User: The target is an XdhC family protein from Gammaproteobacteria: MNIFTEAAKLEEQNCPFAMAQIVDSRGSTPRHSAQMLVRADGSIVGTIGGGMVERKVIEESLQALQERKPRLFHGRMARNGADAVGSDCGGAMSVFISGHG

The starting minibinder is: MSKRGLRALLRFIEKLARRAEEVGRKELIKGMFRMFIAILREVFGLEGSEPEREIREMIEEVKKQEGEEVKKLVERAVEIMRREIERAIRAA

Predicted structure:
């Protein structure tokens, strides 16, 4: 599914949604540039890398639907696994979130 | 995408730009430009095109510019996106 085709559809229908875009990333992250659309019911199209940061971005996106103004979310990606010897502590990212509809 | 869909995409882009300018933070404006690039690639198949290169260069230029110059970059980026969308509408 093309995320921007869905955005256009929801915009046409005046249905609320939020759009999240990675604007800056550092270290080991699954993605350095990605987008995610969040519908009013919390369902998504796309991903910004999964995990706790993605869940927090979904929560922030649902709040942004109410305010309809852009915000920056700053988070750190936790590295999965028991031991990170010789690797980064995980990545960090900033995510642009805007509400629409 | 239909003509109605393309017009709705243009409204989405224009609203996004107004809101990013109202906040005025460079990080938000760079994020918006990355989203424009993704639209050019995924909706219009314009990966590697002149419009994409122009907006990518604007991301770097935003880092160097302040105030009014950043506003001009936003206006130019929106114009690039409008031009491509209007072209697509005429072809549909």
């Amino acid at each position: 599914m093309n995320i921007f085709t869905e955005a256009a559809k929801l915009e046409e229908q005046n249905c609320p949604f939020a759009m999240a875009q990675i604007v800056d990333s550092r270290g080991s992250t699954p993605r350095h540039s990605a987008q995610m659309l969040v519908r009013a019911d919390g369902s998504i199209v796309g991903t910004i890398g999964g995990g706790m940061v993605e869940r927090k971005v979904i929560e922030e996106s649902l709040q942004a639907l109410q305010e309809r103004k852009p915000r920056l979310f700053h988070g750190r990606m936790a590295r999965n696994g028991a031991d990170a010897v010789g690797s980064d502590c995980g990545g960090a990212m900033s995510v642009f979130i805007s509400g629409h509809g | 995408m239909s003509k109605r869909g393309l017009r709705a995409l243009l409204r989405f882009i224009e609203k996004l730009a107004r809101r990013a300018e109202e906040v005025g933070r460079k990080e938000l404006i760079k994020g918006m430009f990355r989203m424009f690039i993704a639209i050019l690639r995924e909706v219009f198949g314009l990966e590697g095109s002149e419009p994409e290169r122009e907006i990518r260069e604007m991301i770097e230029e935003v880092k160097k510019q302040e105030g009014e110059e950043v506003k001009k970059l936003v206006e130019r980026a929106v114009e690039i996106m409008r031009r491509e969308i209007e072209r697509a509408i005429r072809a549909a």

Where does it sit?

Model: Two binder helices cover the target's N-terminal helix, including F4, E11 and E12, and a neighboring sheet bearing F17, M19, Q21 and F96. All structures and binding effects here are computed, not measured.

User: The template is the best design so far. Its loop residue R25 grazes target L72. Does R to K at position 25 improve binding?

Model: No, predicted binding is on a par, so the template stays. K25 has no lasting target contact, suggesting this position contributes little.

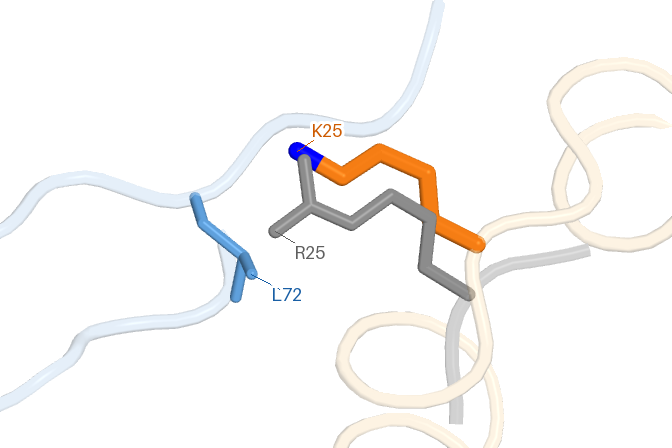
R to K at position 25 beside target L72, with the old side chain gray, the new one orange and target residues blue. These views use one predicted model apiece and draw its polar contacts as dashes; a bond that most other predictions lack is treated as absent in the text.

User: V43, in binder helix 2, rests against target F4. How does V to R at position 43 affect affinity?

Model: Predicted affinity decreases. R43 leaves F4 and only brushes target N2 and T5, while binder R34 loses target Q21. A charged side chain probably suits this aromatic patch poorly.

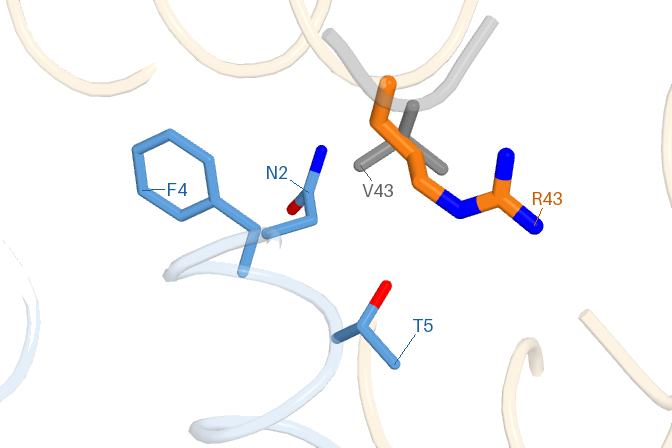
V to R at position 43, with target N2, F4 and T5.

User: R34, in the same helix, touches target Q21. Is binding preserved with R to K at position 34?

Model: Preserved and greatly improved, by prediction, and this mutant becomes the template. K34 keeps Q21, lies against target V23 and hydrogen-bonds to its backbone. Binder K30 also gains V23 and a salt bridge to target D24. Lysine's smaller tip may fit this strand better.

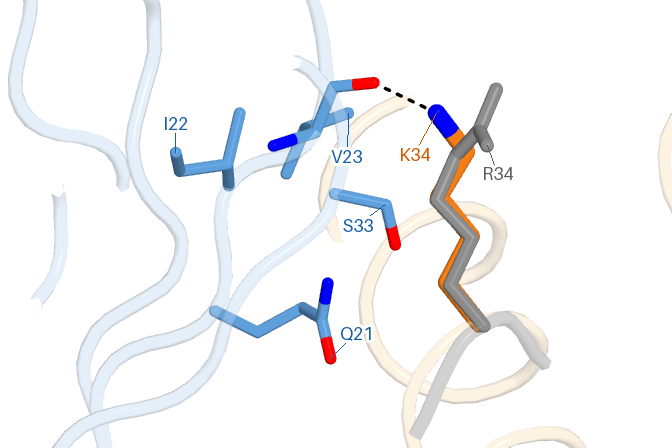
R to K at position 34, with target Q21 and V23.

User: Binder A8, in helix 1, meets target A8, E11 and E12. In helix 2, L28 meets target P70, R71, L72 and F96, and I39 meets target F4. Which way does binding move with A to H at position 8, L to W at position 28 and I to L at position 39?

Model: Sharply downward in the prediction. H8 and L39 keep their partners, but W28 loses R71 and L72. Binder R19 and K30 lose packing against target R68 and V23, respectively. Tryptophan may be too bulky, though no substitution is isolated.

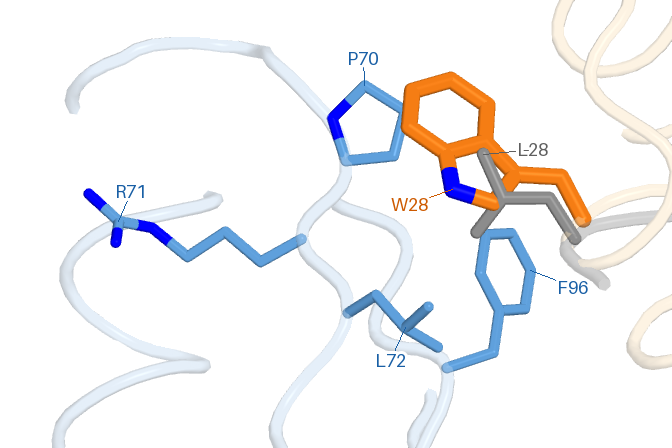
L to W at position 28, with target P70, R71, L72 and F96.

User: F12, in helix 1, touches target E11, F17, M19 and H100. In helix 2, E27 touches target L72, and V43 target F4. Do F to L at position 12, E to W at position 27 and V to L at position 43 make a stronger or weaker binder?

Model: A much weaker one, as modelled. L12 loses M19 and L43 only skims F4, although W27 adds target R71 and F96. Binder L16 also loses F96, and R19 loses target R68. These losses may outweigh the gains, but the individual effects cannot be separated.

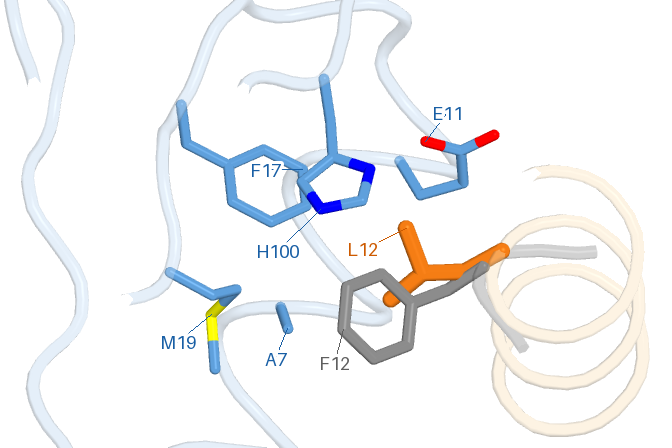
F to L at position 12, with target E11, F17, M19 and H100.

User: R11, in helix 1, lightly contacts target E11 and E12. Does R to S at position 11 improve binding?

Model: No, predicted binding declines. S11 hydrogen-bonds to E11, but that probably cannot replace a positive charge near two glutamates.

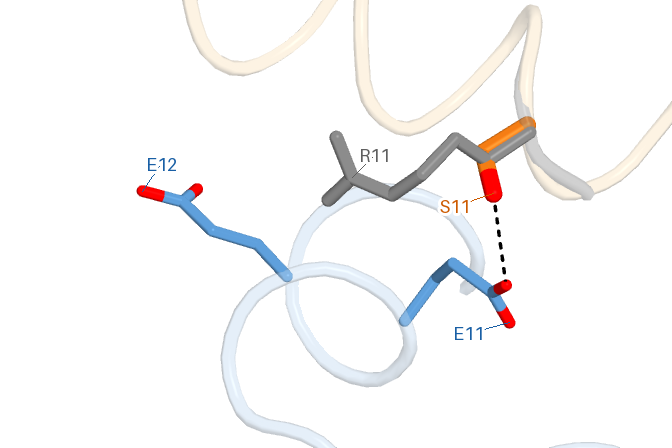
R to S at position 11, with target E11 and E12.

User: R19, in helix 1, lies against target R68 and P70 and hydrogen-bonds to the backbones of target R68 and G99. Evaluate R to E at position 19.

Model: Computed affinity decreases. E19 retains only P70. Arginine's reach and backbone bonds apparently matter more than its repulsion from R68.

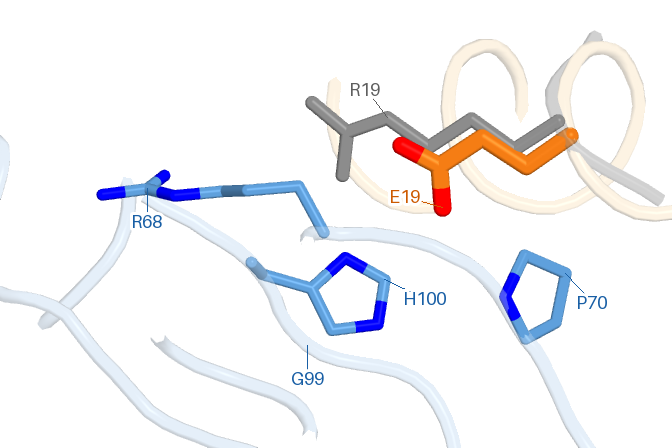
R to E at position 19, with target R68, P70 and G99.

User: K15, in helix 1, forms a salt bridge with target E11. Is binding preserved with K to H at position 15?

Model: No, it is predicted to fall steeply. H15 hydrogen-bonds to E11, but histidine is shorter and mostly neutral, so the missing salt bridge is the likely cost.

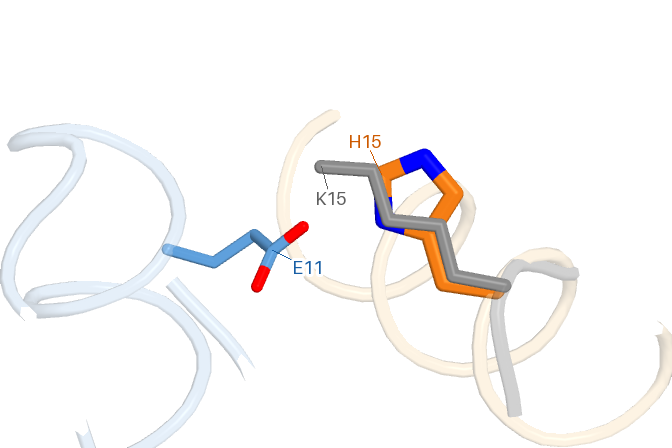
K to H at position 15, with target E11.

User: The binder's terminal M1 rests on target T5 and A8. Which way does M to Y at position 1 move binding?

Model: Far downward, as computed. Y1 touches and hydrogen-bonds to T5 but loses A8. The rigid ring may be hard to accommodate, though the contacts hardly explain so large a drop.

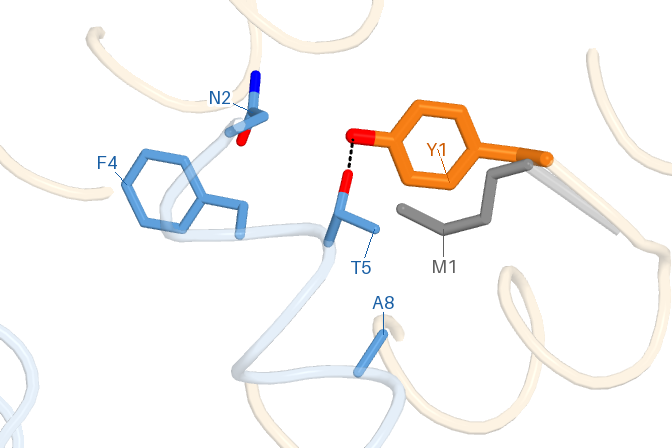
M to Y at position 1, with target N2, F4, T5 and A8.

User: G5, in helix 1, scarcely reaches target A8 and E12. Is the mutant with G to L at position 5 stronger or weaker?

Model: Neither; it is predicted to bind equivalently, and the template stays. L5 settles against target A8 and K9, but binder M1 loses that A8 contact and R19 loses its hydrogen bond to target R68. Gains and losses may cancel.

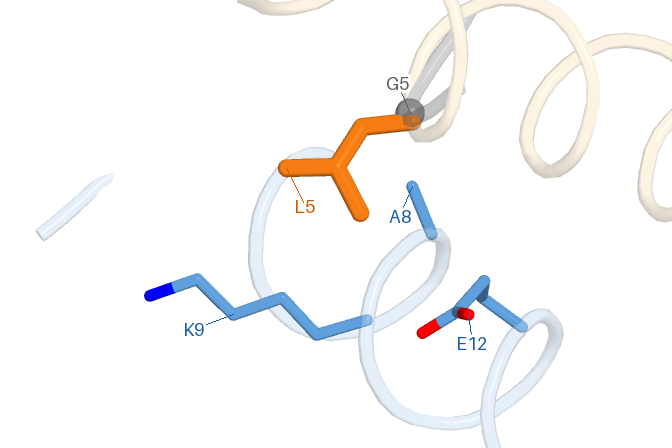
G to L at position 5, with target A8, K9 and E12.

User: A20, in helix 1, grazes target P70. In helix 2, G31 grazes target Q21, V23 and F96, while I39 contacts target F4. Do A to I at position 20, G to D at position 31 and I to T at position 39 improve binding?

Model: No, predicted binding declines greatly, and the binder shifts. I20 reaches F96 and D31 meets Q21, but T39 nearly leaves F4. Binder L9 and F12 move onto F4, while M1 loses its contacts and L16 loses F96. Polar groups near hydrophobic surfaces may be responsible, but no single substitution can be blamed.

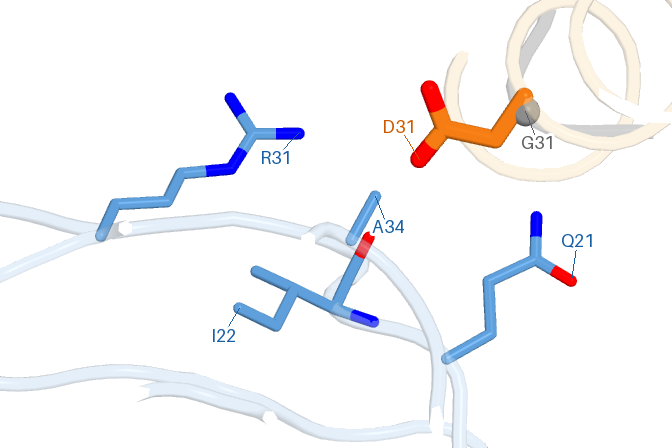
G to D at position 31 near target Q21 and I22, with the old binder overlaid on the new pose.

User: Binder F12 contacts target E11, F17, M19 and H100. What does F to M at position 12 do to affinity?

Model: Predicted affinity increases, and M12 joins K34 in the template. M12 keeps all those partners except M19, and binder M32 gains target F96. Methionine's flexibility may let the helices settle. Leucine keeps the same partners in the earlier triple mutant, but its own effect is unknown.

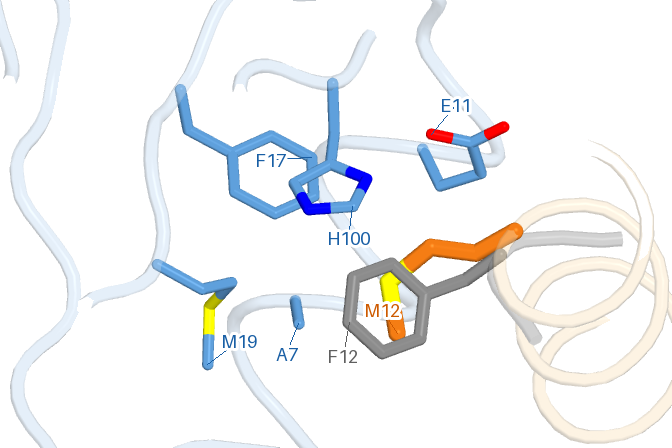
F to M at position 12, with target E11, F17, M19 and H100.

User: R4, early in helix 1, forms a salt bridge with target E12. Is binding preserved with R to P at position 4?

Model: Yes, essentially preserved in the prediction, so the template stays. P4 hardly touches E12. The bridge seems dispensable, and proline is often tolerated in a helix's first turn.

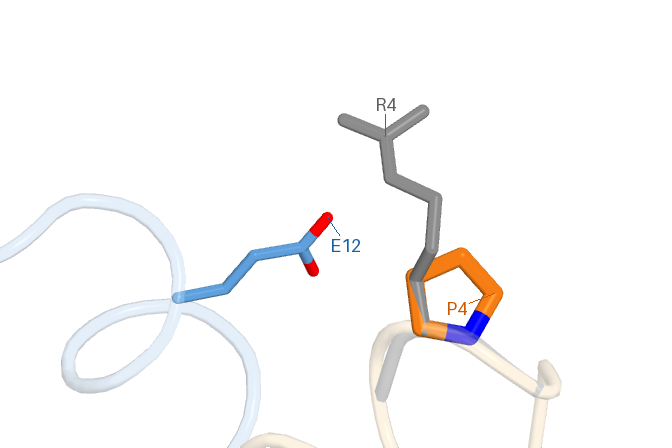
R to P at position 4, with target E12.

User: Binder M1 still lies on target T5 and A8. Which way does binding go with M to N at position 1?

Model: No change is predicted, and the template keeps M1. N1 makes no stable contact. Methionine's packing thus looks optional, suggesting that tyrosine's penalty comes from its ring.

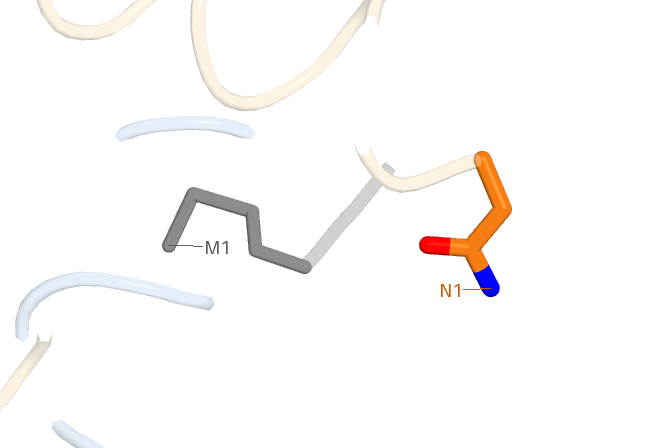
M to N at position 1, with the old binder overlaid on the new pose and no target residue close enough to draw.

User: Binder I39 leans on target F4. Does I to M at position 39 give a stronger or weaker binder?

Model: Neither; modelled binding is equivalent, and I39 stays. M39 also covers F4, so another hydrophobic chain of similar size apparently serves.

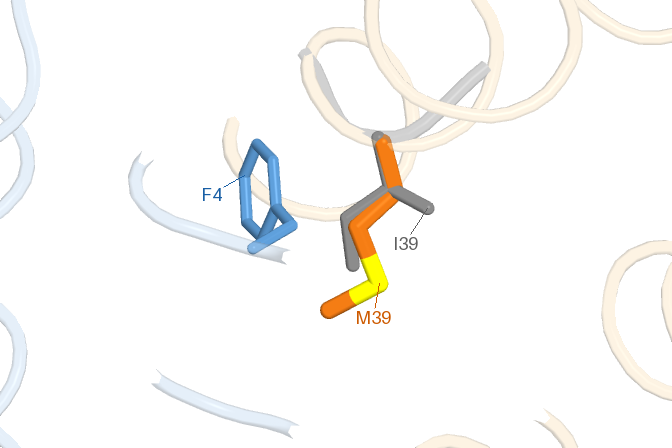
I to M at position 39, with target F4.

User: Binder A20 skims target P70, and G31 skims target Q21, V23 and F96. M35, in helix 2, contacts target F4 and M19. Do A to V at position 20, G to A at position 31 and M to F at position 35 improve binding?

Model: Yes, predicted binding improves, and all three enter the template. V20 sits against P70, A31 against V23, and F35 against F4, M19 and Q21; each also reaches F96. Binder R11 gains a salt bridge to target E11, though L28, K34 and A38 give up some packing. Fuller coverage of F96 plausibly helps, but the credit belongs to the set.

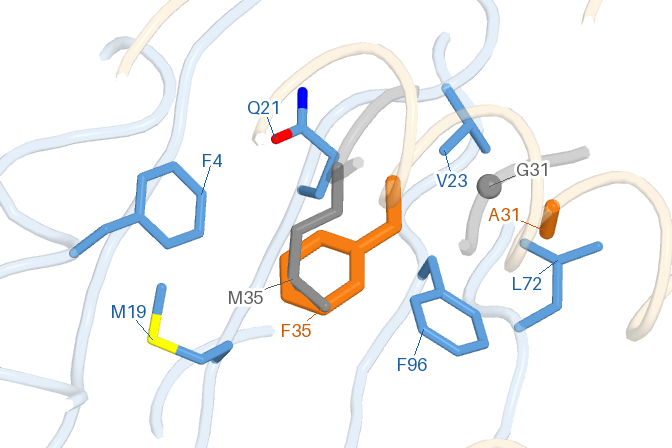
M to F at position 35 and G to A at position 31, with target F4, M19, Q21, V23 and F96.

User: Binder I39 remains against target F4. Evaluate I to K at position 39.

Model: Predicted affinity decreases sharply. K39 keeps F4 and hydrogen-bonds to target Q21 and Q35, while contacts near the binder's N-terminus rearrange. The new bonds probably cannot repay the cost of partly burying a charge.

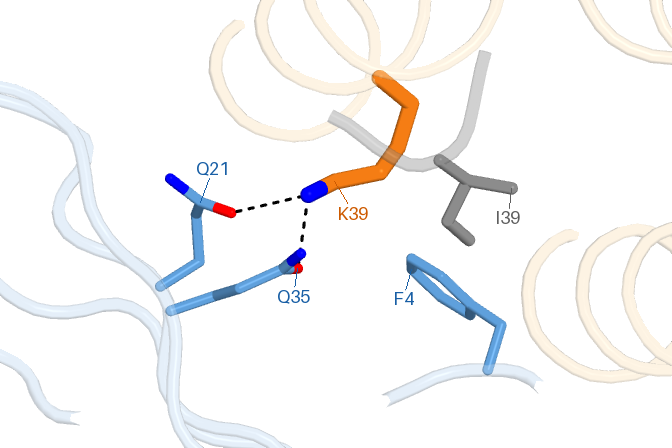
I to K at position 39, with target F4, Q21 and Q35.

User: Which design is best overall?

Model: The template carrying M12, V20, A31, K34 and F35, predicted to bind far better than the start: MSKRGLRALLRMIEKLARRVEEVGRKELIKAMFKFFIAILREVFGLEGSEPEREIREMIEEVKKQEGEEVKKLVERAVEIMRREIERAIRAA

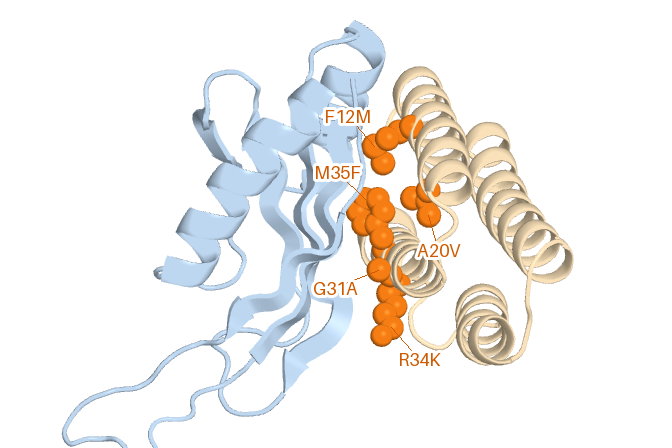
The final complex, with the target pale blue, the binder pale orange and side chains that differ from the start as orange spheres.

User: What does this target want from a binder?

Model: The predictions favor a hydrophobic center. Binder F35, I39 and V43 cover target F4, with methionine also acceptable at 39. Binder L16, V20, L28, A31, M32 and F35 surround target F96, and flexible M12 meets target F17 and H100.

Around that center, they favor long, positive side chains: R11 and K15 near target E11, R19 at the backbone of target G99, and K34 at the backbone of target V23. Binder positions 4, 5 and 25 tolerate the substitutions tried. The predictions argue against positive charges at 39 or 43, tyrosine at 1, and giving up the positive residues at 11, 15 or 19.